Interviewer: A tyrosine sits on a loop of this bacterial head-tail adaptor protein, beside strands bearing valines and more tyrosines. The site is part of this target sequence: MYYLRPGNLYKDFVIEPLMAEKSTTGRAATKYDTESRQLLRGVLSDASPEVIERFSQNAHPVTHQIVQRGKPKAKDGDRLILENRAYYVEGVDPLGNLGLYTLYYVQQREDTHNGN

Our starting minibinder has 77 residues: SNKALEEFLAFLESIIKNKPFYKEDAEFVKKALKESKPTTAEDILDILQELGKEKHSAITLTALAMVDYLIEEEEKQ

The predicted pose of the binder on its target:
């Protein structure tokens, strides 16, 4: 008899918040706070077919879903780091507004931790 | 526990009533739980893992996350 145990599903993602940067010339650069030590404990899975279709017209297609207990700790545009993988937040759904669980729709990309 | 299951069923009812995008998936999970009549968190986890093999839904993932948390809390006692 084999069961999943506490912690087998949950992973610790490092939250790297999107930093809004504007120069005095109006040029914007996308940067992430790579010195953040904030953690998001979440359960990662492939995106469902319905989710993939829902985001199919977006500039950044969704590849995965992450579920976090509680209210949102990350926002649209942030990236979530697990080992050498980066998950870019494309949508945040606080599921029924009860503050019980938050769902993140994310796109996994190749390692680009050093910049946009 | 009975309390955790009751809270989860209330969550599913809220989703069914208020979130059309998730309604079908929430009804599916609710039906599976009511038909199986699980008595332990491990029973619920087994049911949800089997449902997840059939379909990777946001609601099934949320249910798995909730049950995994509850098992963790039980083991602290």
């Amino acid at each position: 008899m084999y069961y999943l145990r506490p912690g087998n599903l949950y992973k610790d993602f490092v939250i790297e918040p999107l930093m809004a940067e504007k120069s005095t010339t109006g040029r914007a650069a996308t940067k992430y706070d790579t010195e953040s030590r904030q953690l998001l404990r979440g359960v990662l899975s492939d995106a469902s077919p319905e989710v993939i279709e829902r985001f199919s017209q977006n500039a950044h297609p969704v590849t995965h879903q992450i579920v976090q207990r509680g209210k949102p700790k990350a926002k649209d545009g942030d990236r979530l780091i697990l080992e050498n993988r980066a998950y870019y937040v494309e949508g945040v759904d606080p599921l029924g507004n009860l503050g019980l669980y938050t769902l993140y729709y994310v796109q996994q990309r190749e390692d680009t931790h050093n910049g946009n | 526990s009975n309390k955790a299951l009751e809270e989860f069923l209330a969550f599913l009812e809220s989703i069914i009533k208020n979130k059309p995008f998730y309604k079908e998936d929430a009804e599916f999970v609710k039906k599976a739980l009511k038909e199986s009549k699980p008595t332990t968190a491990e029973d619920i986890l087994d049911i949800l893992q089997e449902l997840g093999k059939e379909k990777h839904s946001a609601i099934t993932l949320t249910a798995l996350a909730m049950v995994d948390y509850l098992i963790e809390e039980e083991e602290k006692q």

How do they meet?

Designer: The binder's fourth helix lies across those strands, near that tyrosine, the target's Tyr10, while its second helix reaches the target's Glu50 and Asp93. All structures and effects on binding are a prediction model's presumably reasonable guesses, not measurements.

Interviewer: Substitutions are always in the binder, each made on the baseline, the best design so far. What about tyrosine in place of Asp68 and aspartate in place of Tyr69?

Designer: Asp68 rests against the target's Leu9, and Tyr69 against its Arg69. The swap is predicted to stabilize the complex and becomes the baseline. Tyr68 covers the target's Pro6, Leu9 and Tyr10, while Asp69 hydrogen-bonds to its Tyr10 and Tyr101. The ring probably suits that nonpolar patch, and the acid its neighbouring hydroxyls and arginine.

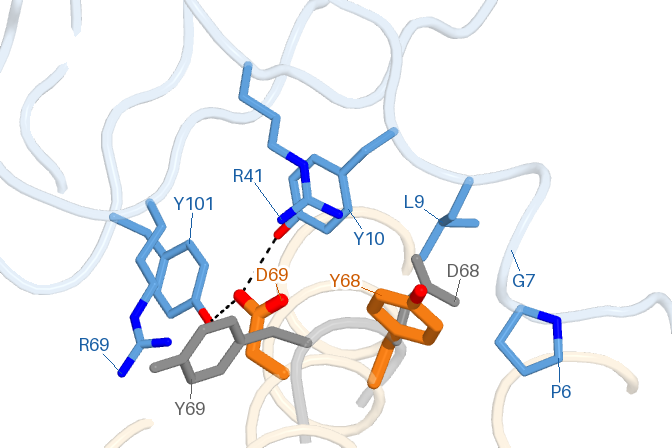
Tyrosine in place of Asp68 and aspartate in place of Tyr69 near target Tyr10, with old side chains gray, new ones orange and target residues blue. Here and below, any dashes link polar atoms that lie close in one sampled model; the text counts only contacts that most of the models share.

Interviewer: Next, alanine in place of Ser14 and asparagine in place of Asp69?

Designer: Ser14 has no lasting contact, while Asp69 holds those hydrogen bonds. The design ranks far worse, with no reliable pose, and is dropped. Losing the charge near the target's Arg69 may matter, though neither substitution is isolated.

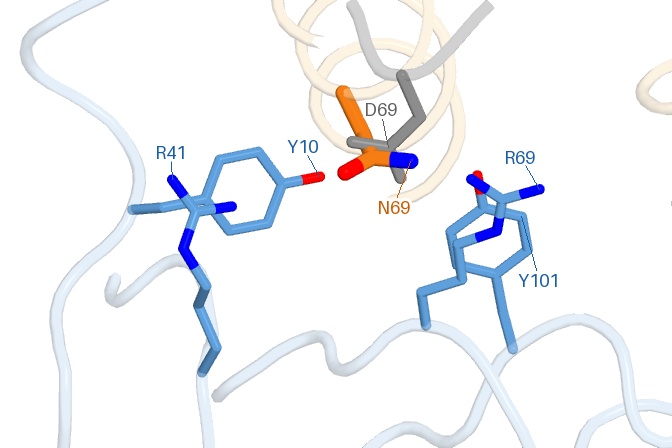
Asparagine in place of Asp69, near target Tyr10, Arg69 and Tyr101.

Interviewer: Tryptophan in place of Tyr22, with histidine in place of Ala65?

Designer: Tyr22 hydrogen-bonds to the target's Asp93 and Tyr105; Ala65 grazes its Leu9, Tyr10, Val43, Val67 and Tyr101. Predicted binding is much weaker. The model cannot place the binder confidently, and either larger side chain could be crowding the interface.

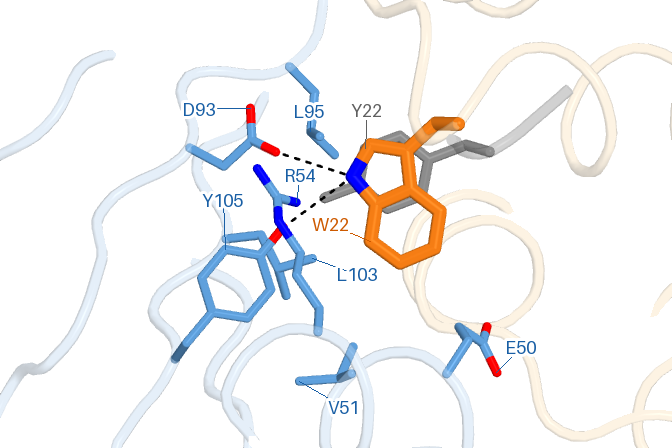
Tryptophan in place of Tyr22, near target Asp93 and Tyr105.

Interviewer: How about isoleucine in place of Ser14, tryptophan in place of Phe21 and aspartate in place of Tyr68?

Designer: Ser14 has no steady partner, Phe21 leans on the target's Glu50 and Arg54, and Tyr68 covers the patch around its Leu9. Computed binding goes down, and the pose is uncertain. Removing the Tyr68 ring is one plausible cause.

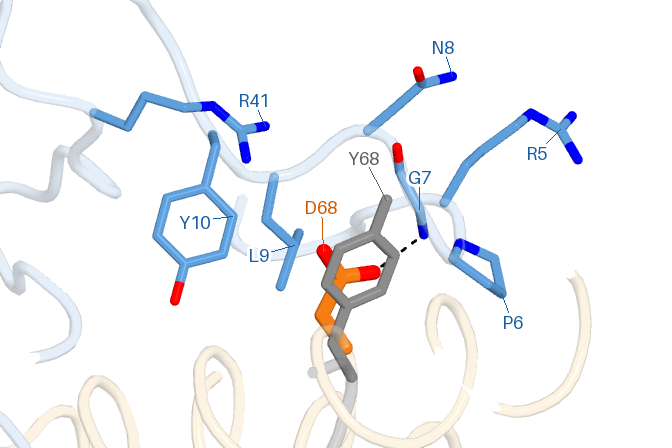
Aspartate in place of Tyr68, near target Pro6, Leu9 and Tyr10.

Interviewer: And glycine in place of Lys53, methionine in place of Leu64 and serine in place of Ala65?

Designer: Lys53 skims the target's Tyr2, Leu64 meets its Leu9, and Ala65 faces the strands. Predicted affinity falls sharply, and no trustworthy pose emerges. Glycine and serine might both loosen their helices.

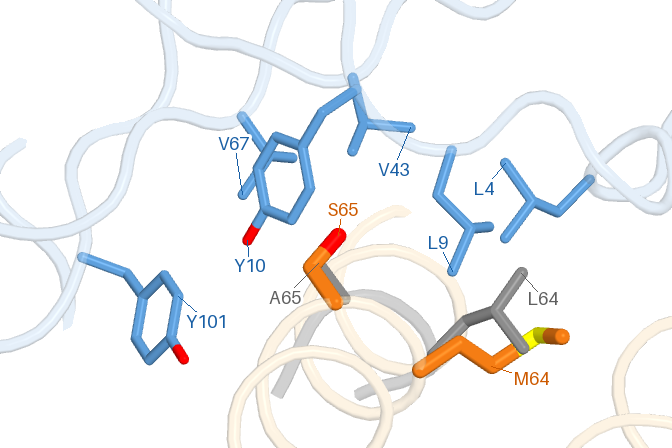
Methionine in place of Leu64 and serine in place of Ala65, near target Leu9 and Val43.

Interviewer: What of leucine in place of Asp46 and tyrosine in place of Ser57?

Designer: Asp46 only brushes the target's Tyr3, and Ser57 its Ser48 and Gln65. The pair is predicted to destabilize the complex severely. With no dependable pose, the contacts offer no explanation.

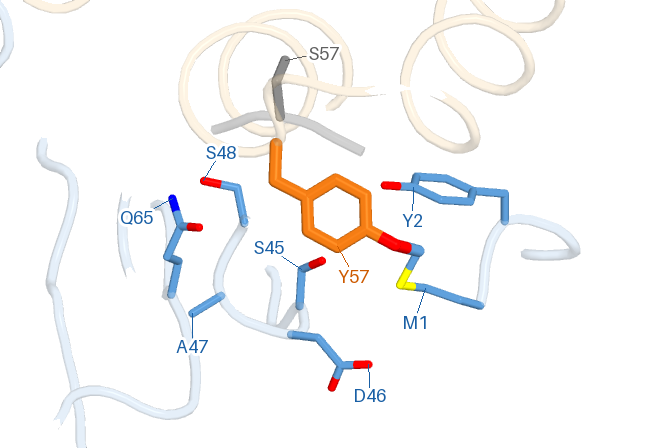
Tyrosine in place of Ser57, near target Ser48 and Gln65.

Interviewer: Suppose the only substitution is glycine in place of Ala65.

Designer: Ala65 lightly touches the target's Val43, Val67 and nearby nonpolar residues. This ranks far worse, and the binder's placement becomes uncertain. Alanine probably steadies the helix while filling a shallow space, so even faint contacts can mark an important position.

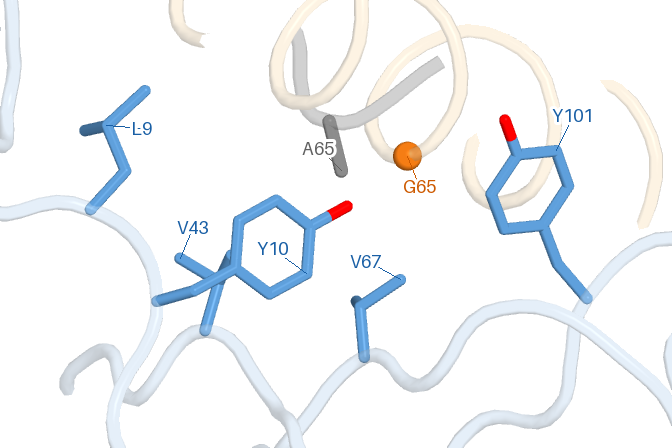
Glycine in place of Ala65, near target Tyr10, Val43 and Val67.

Interviewer: And glutamate in place of Tyr68, by itself?

Designer: Tyr68 lies over the target's Pro6, Leu9 and Tyr10. Predicted binding is weaker, so tyrosine stays. Glutamate keeps only Tyr10, suggesting that a charged chain covers this patch less well than a ring.

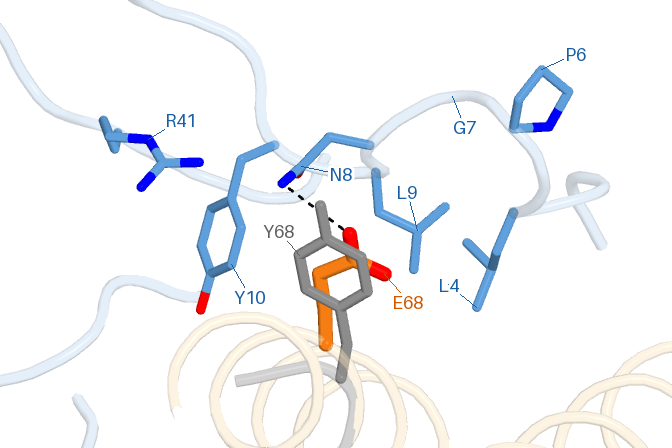
Glutamate in place of Tyr68, near target Pro6, Leu9 and Tyr10.

Interviewer: What follows from arginine in place of Lys19 and valine in place of Ile59?

Designer: Lys19 forms a salt bridge with the target's Asp93 and touches its Leu95, which Ile59 grazes. Computed binding is essentially unchanged, and the baseline stands. Arginine preserves the bridge, and Val59 loses only a marginal contact.

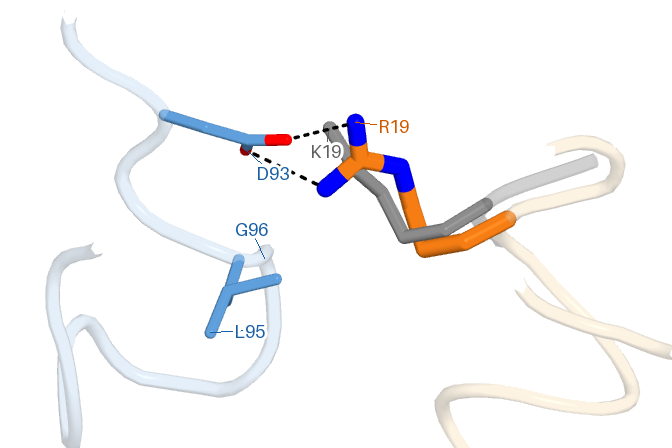
Arginine in place of Lys19, near target Asp93 and Leu95.

Interviewer: Take glutamate in place of Ala65 and tyrosine in place of Glu72.

Designer: Ala65 faces the target's valines, and Glu72 just reaches its Arg41. Predicted affinity falls steeply, leaving no credible pose. Burying a charge at position 65 could be costly, though the tyrosine may contribute.

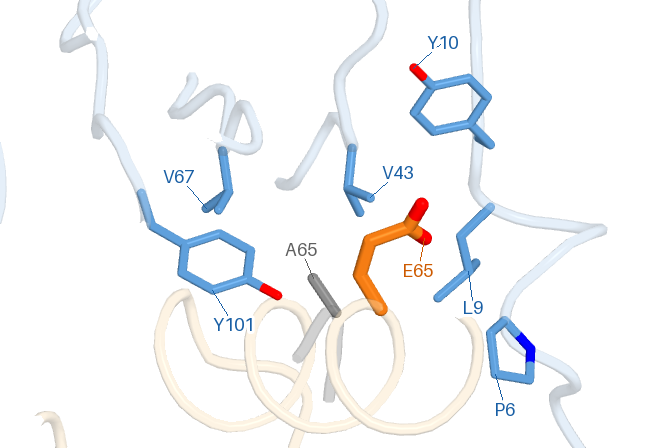
Glutamate in place of Ala65, near target Val43 and Val67.

Interviewer: What about serine in place of Asp25?

Designer: Asp25 sits close to the target's Glu50, acid beside acid. Computed binding goes up, making this the baseline. Ser25 hardly touches Glu50, but the binder's Ala58 gains backbone hydrogen bonds with the target's Ser48 and Glu50. Relieving the repulsion likely lets the surfaces settle together.

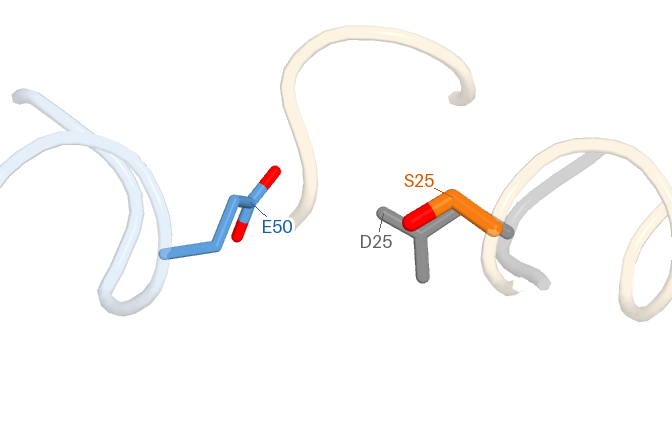
Serine in place of Asp25, near target Glu50.

Interviewer: Now proline in place of His56?

Designer: His56 hydrogen-bonds to the target's Ser45 and Asp46 backbone and rests on its Ser48. The design ranks worse and is set aside. Proline only skims the target's Ser48, Pro49 and Glu50, and the binder's Ala58 loses its bond to Ser48. In this setting, the lost hydrogen bonds seem to go uncompensated.

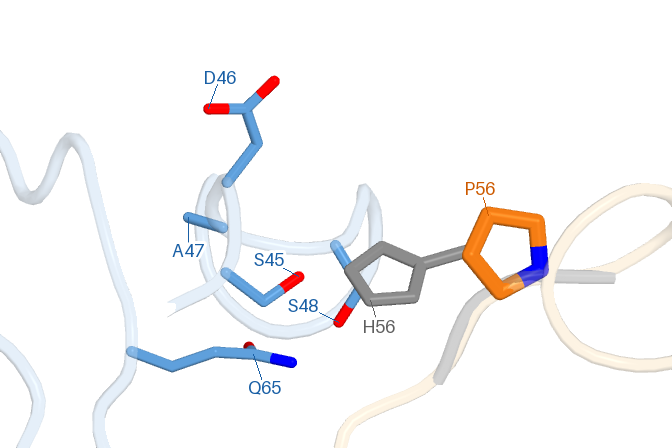
Proline in place of His56, near target Ser45, Asp46 and Ser48.

Interviewer: Arginine in place of Lys19, paired with lysine in place of Gln49?

Designer: Lys19 pairs with the target's Asp93, and Gln49 brushes its Pro6. Predicted affinity holds level, so neither is kept. The bridge survives, and Lys49 rests on Pro6 without evident benefit.

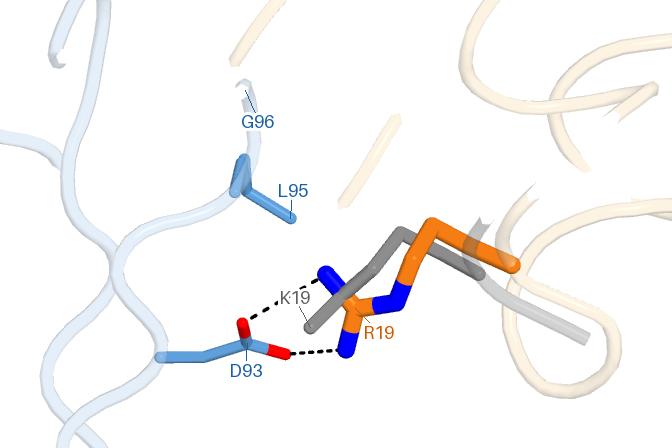
Arginine in place of Lys19, beside target Asp93, Leu95 and Gly96.

Interviewer: Consider leucine in place of Ile15 and tryptophan in place of Tyr22.

Designer: Both original residues contact the target's Leu95, and Tyr22 also bonds to its Asp93 and Tyr105. Computed binding goes far down, with no convincing pose. Both tryptophan designs fare badly, hinting at too much bulk at position 22, but each carries another substitution.

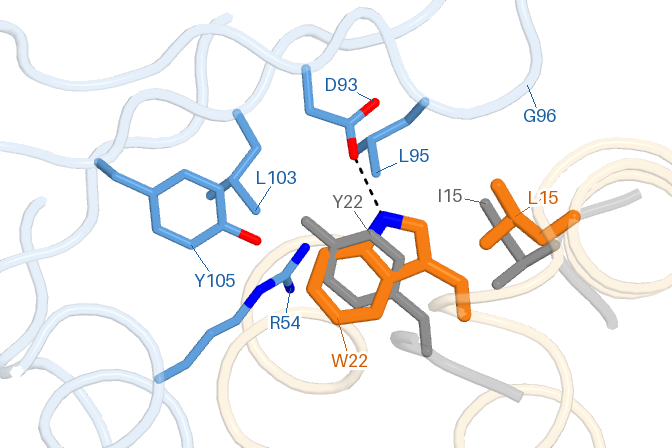
Leucine in place of Ile15 and tryptophan in place of Tyr22, near target Leu95 and Tyr105.

Interviewer: And valine in place of Lys19?

Designer: Lys19 supplies the bridge to the target's Asp93. The design ranks about the same and is not adopted. Valine meets the target's Gly96, and the pose shifts, bringing the binder's Phe11 onto the target's Leu100. The bridge appears dispensable, perhaps because new contacts compensate.

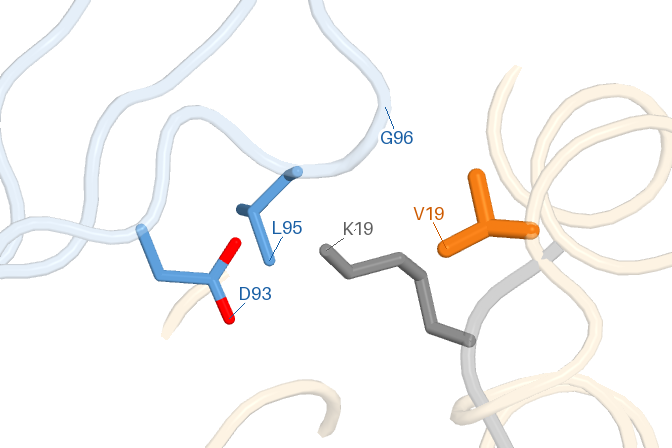
Valine in place of Lys19, near target Asp93 and Gly96.

Interviewer: How do phenylalanine in place of Leu45 and valine in place of Thr62 fare?

Designer: Leu45 grazes the target's Leu4, while Thr62 sits against its Val67, Leu95 and Tyr101. Predicted binding is stronger, and both enter the baseline. Phe45 meets the target's Arg5, and Val62 adds its Leu103. Trading a hydroxyl for a methyl plausibly suits that greasy surface, although either substitution could be responsible.

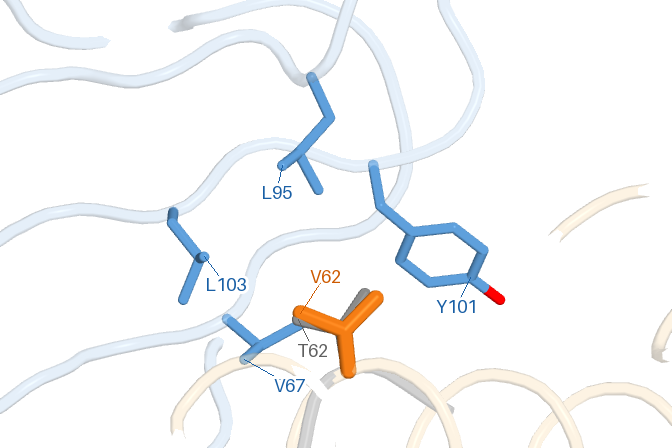
Valine in place of Thr62, near target Val67, Leu95, Tyr101 and Leu103.

Interviewer: What about valine in place of Phe8, histidine in place of Tyr22 and proline in place of His56?

Designer: Phe8 has no steady contact. Tyr22 bonds to the target's Asp93 and Tyr105, and His56 now to its Ser45, Gln65 and Asp46 backbone. Predicted affinity rises, and all three carry forward. Val8 stays clear of the target, His22 keeps the tyrosine's hydrogen bonds with a smaller ring, and Pro56 settles on the target's Pro49. Proline alone ranks worse on an earlier baseline, so its effect may depend on context, or its companions may outweigh a cost.

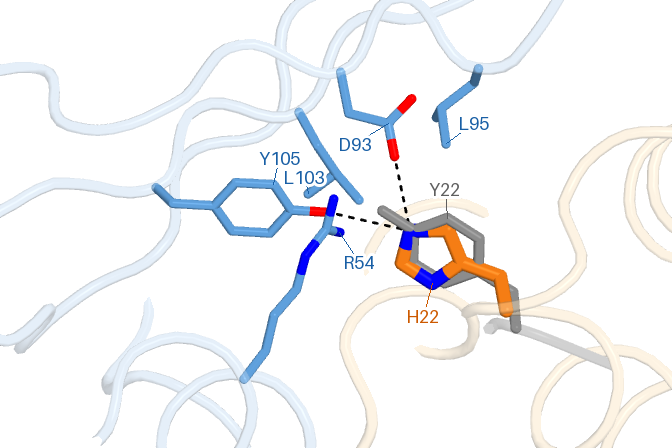
Histidine in place of Tyr22, near target Asp93 and Tyr105.

Interviewer: Then isoleucine in place of both Leu61 and Val62?

Designer: Leu61 contacts the target's Val43, Ser45, Gln65 and Val67; Val62 contacts its Val67, Leu95, Tyr101 and Leu103. This is predicted to destabilize the complex greatly. Ile61 loses Gln65 and Ile62 loses Leu103, while the binder's Ala58 gives up its backbone bonds and His22 its bond to the target's Asp93. The altered shapes probably unseat the helix.

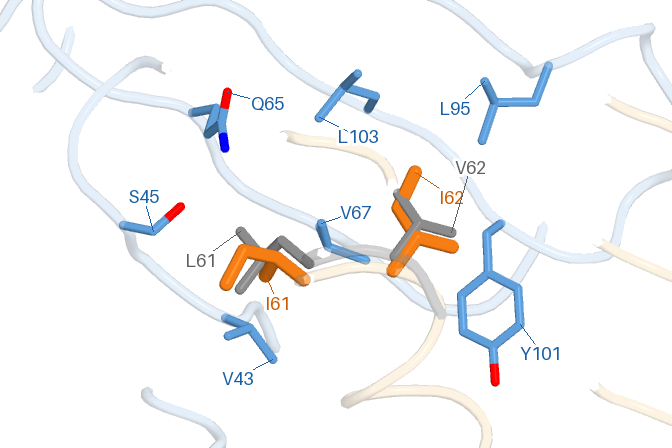
Isoleucine in place of Leu61 and Val62, near target Gln65, Val67 and Leu103.

Interviewer: And on this baseline, arginine in place of Lys19 with valine in place of Ile59?

Designer: Lys19 still touches the target's Asp93 and Leu95, and Ile59 skims Leu95. Computed binding hardly moves, so the baseline stays. Arginine keeps both contacts, and Val59 has no steady one, again suggesting tolerant positions.

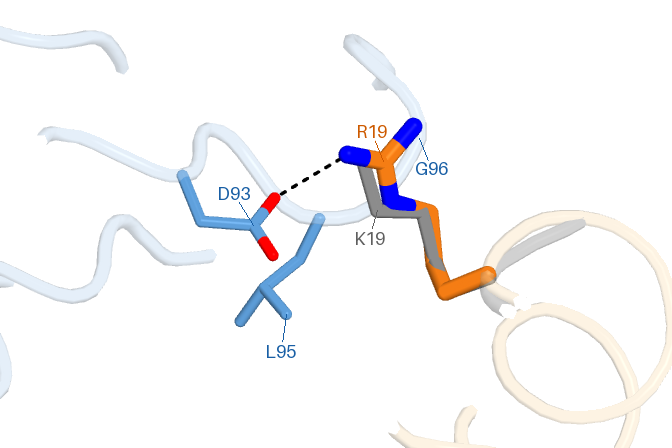
Arginine in place of Lys19, close to target Asp93 and Leu95.

Interviewer: Which design is best overall?

Designer: The one carrying Val8, His22, Ser25, Phe45, Pro56, Val62, Tyr68 and Asp69. It ranks far better than the start, with a confidently predicted interface. Its sequence is: SNKALEEVLAFLESIIKNKPFHKESAEFVKKALKESKPTTAEDIFDILQELGKEKPSAITLVALAMVYDLIEEEEKQ

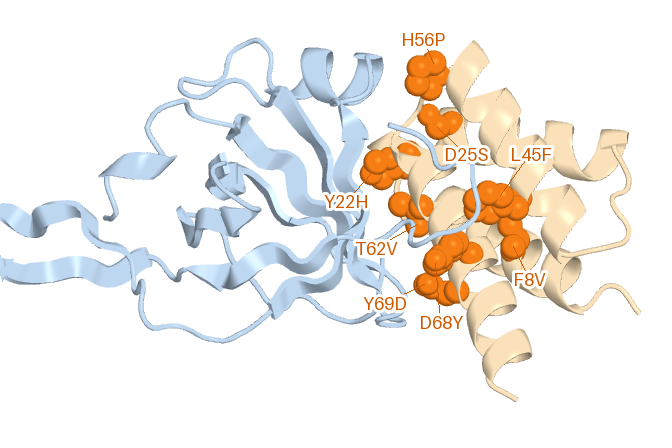
The final complex, with the target pale blue, the binder pale orange and side chains that differ from the start as orange spheres.

Interviewer: What does this target want from a binder?

Designer: The predictions favor a closely fitted helix across the target's strands, with leucine at binder position 61, valine at 62 and alanine at 65. They favor a ring at 68 over the target's Leu9 and Tyr10, and an acid at 69 by its Tyr10, Tyr101 and Arg69. Binder position 22 suits histidine or tyrosine, bonding to the target's Asp93 and Tyr105, while 19 is flexible. They disfavor an acid at 25 facing the target's Glu50, an acid at 68, glycine at 65 and paired isoleucines at 61 and 62. Less certainly, they also argue against tryptophan at 22 and anything larger or more polar than alanine at 65.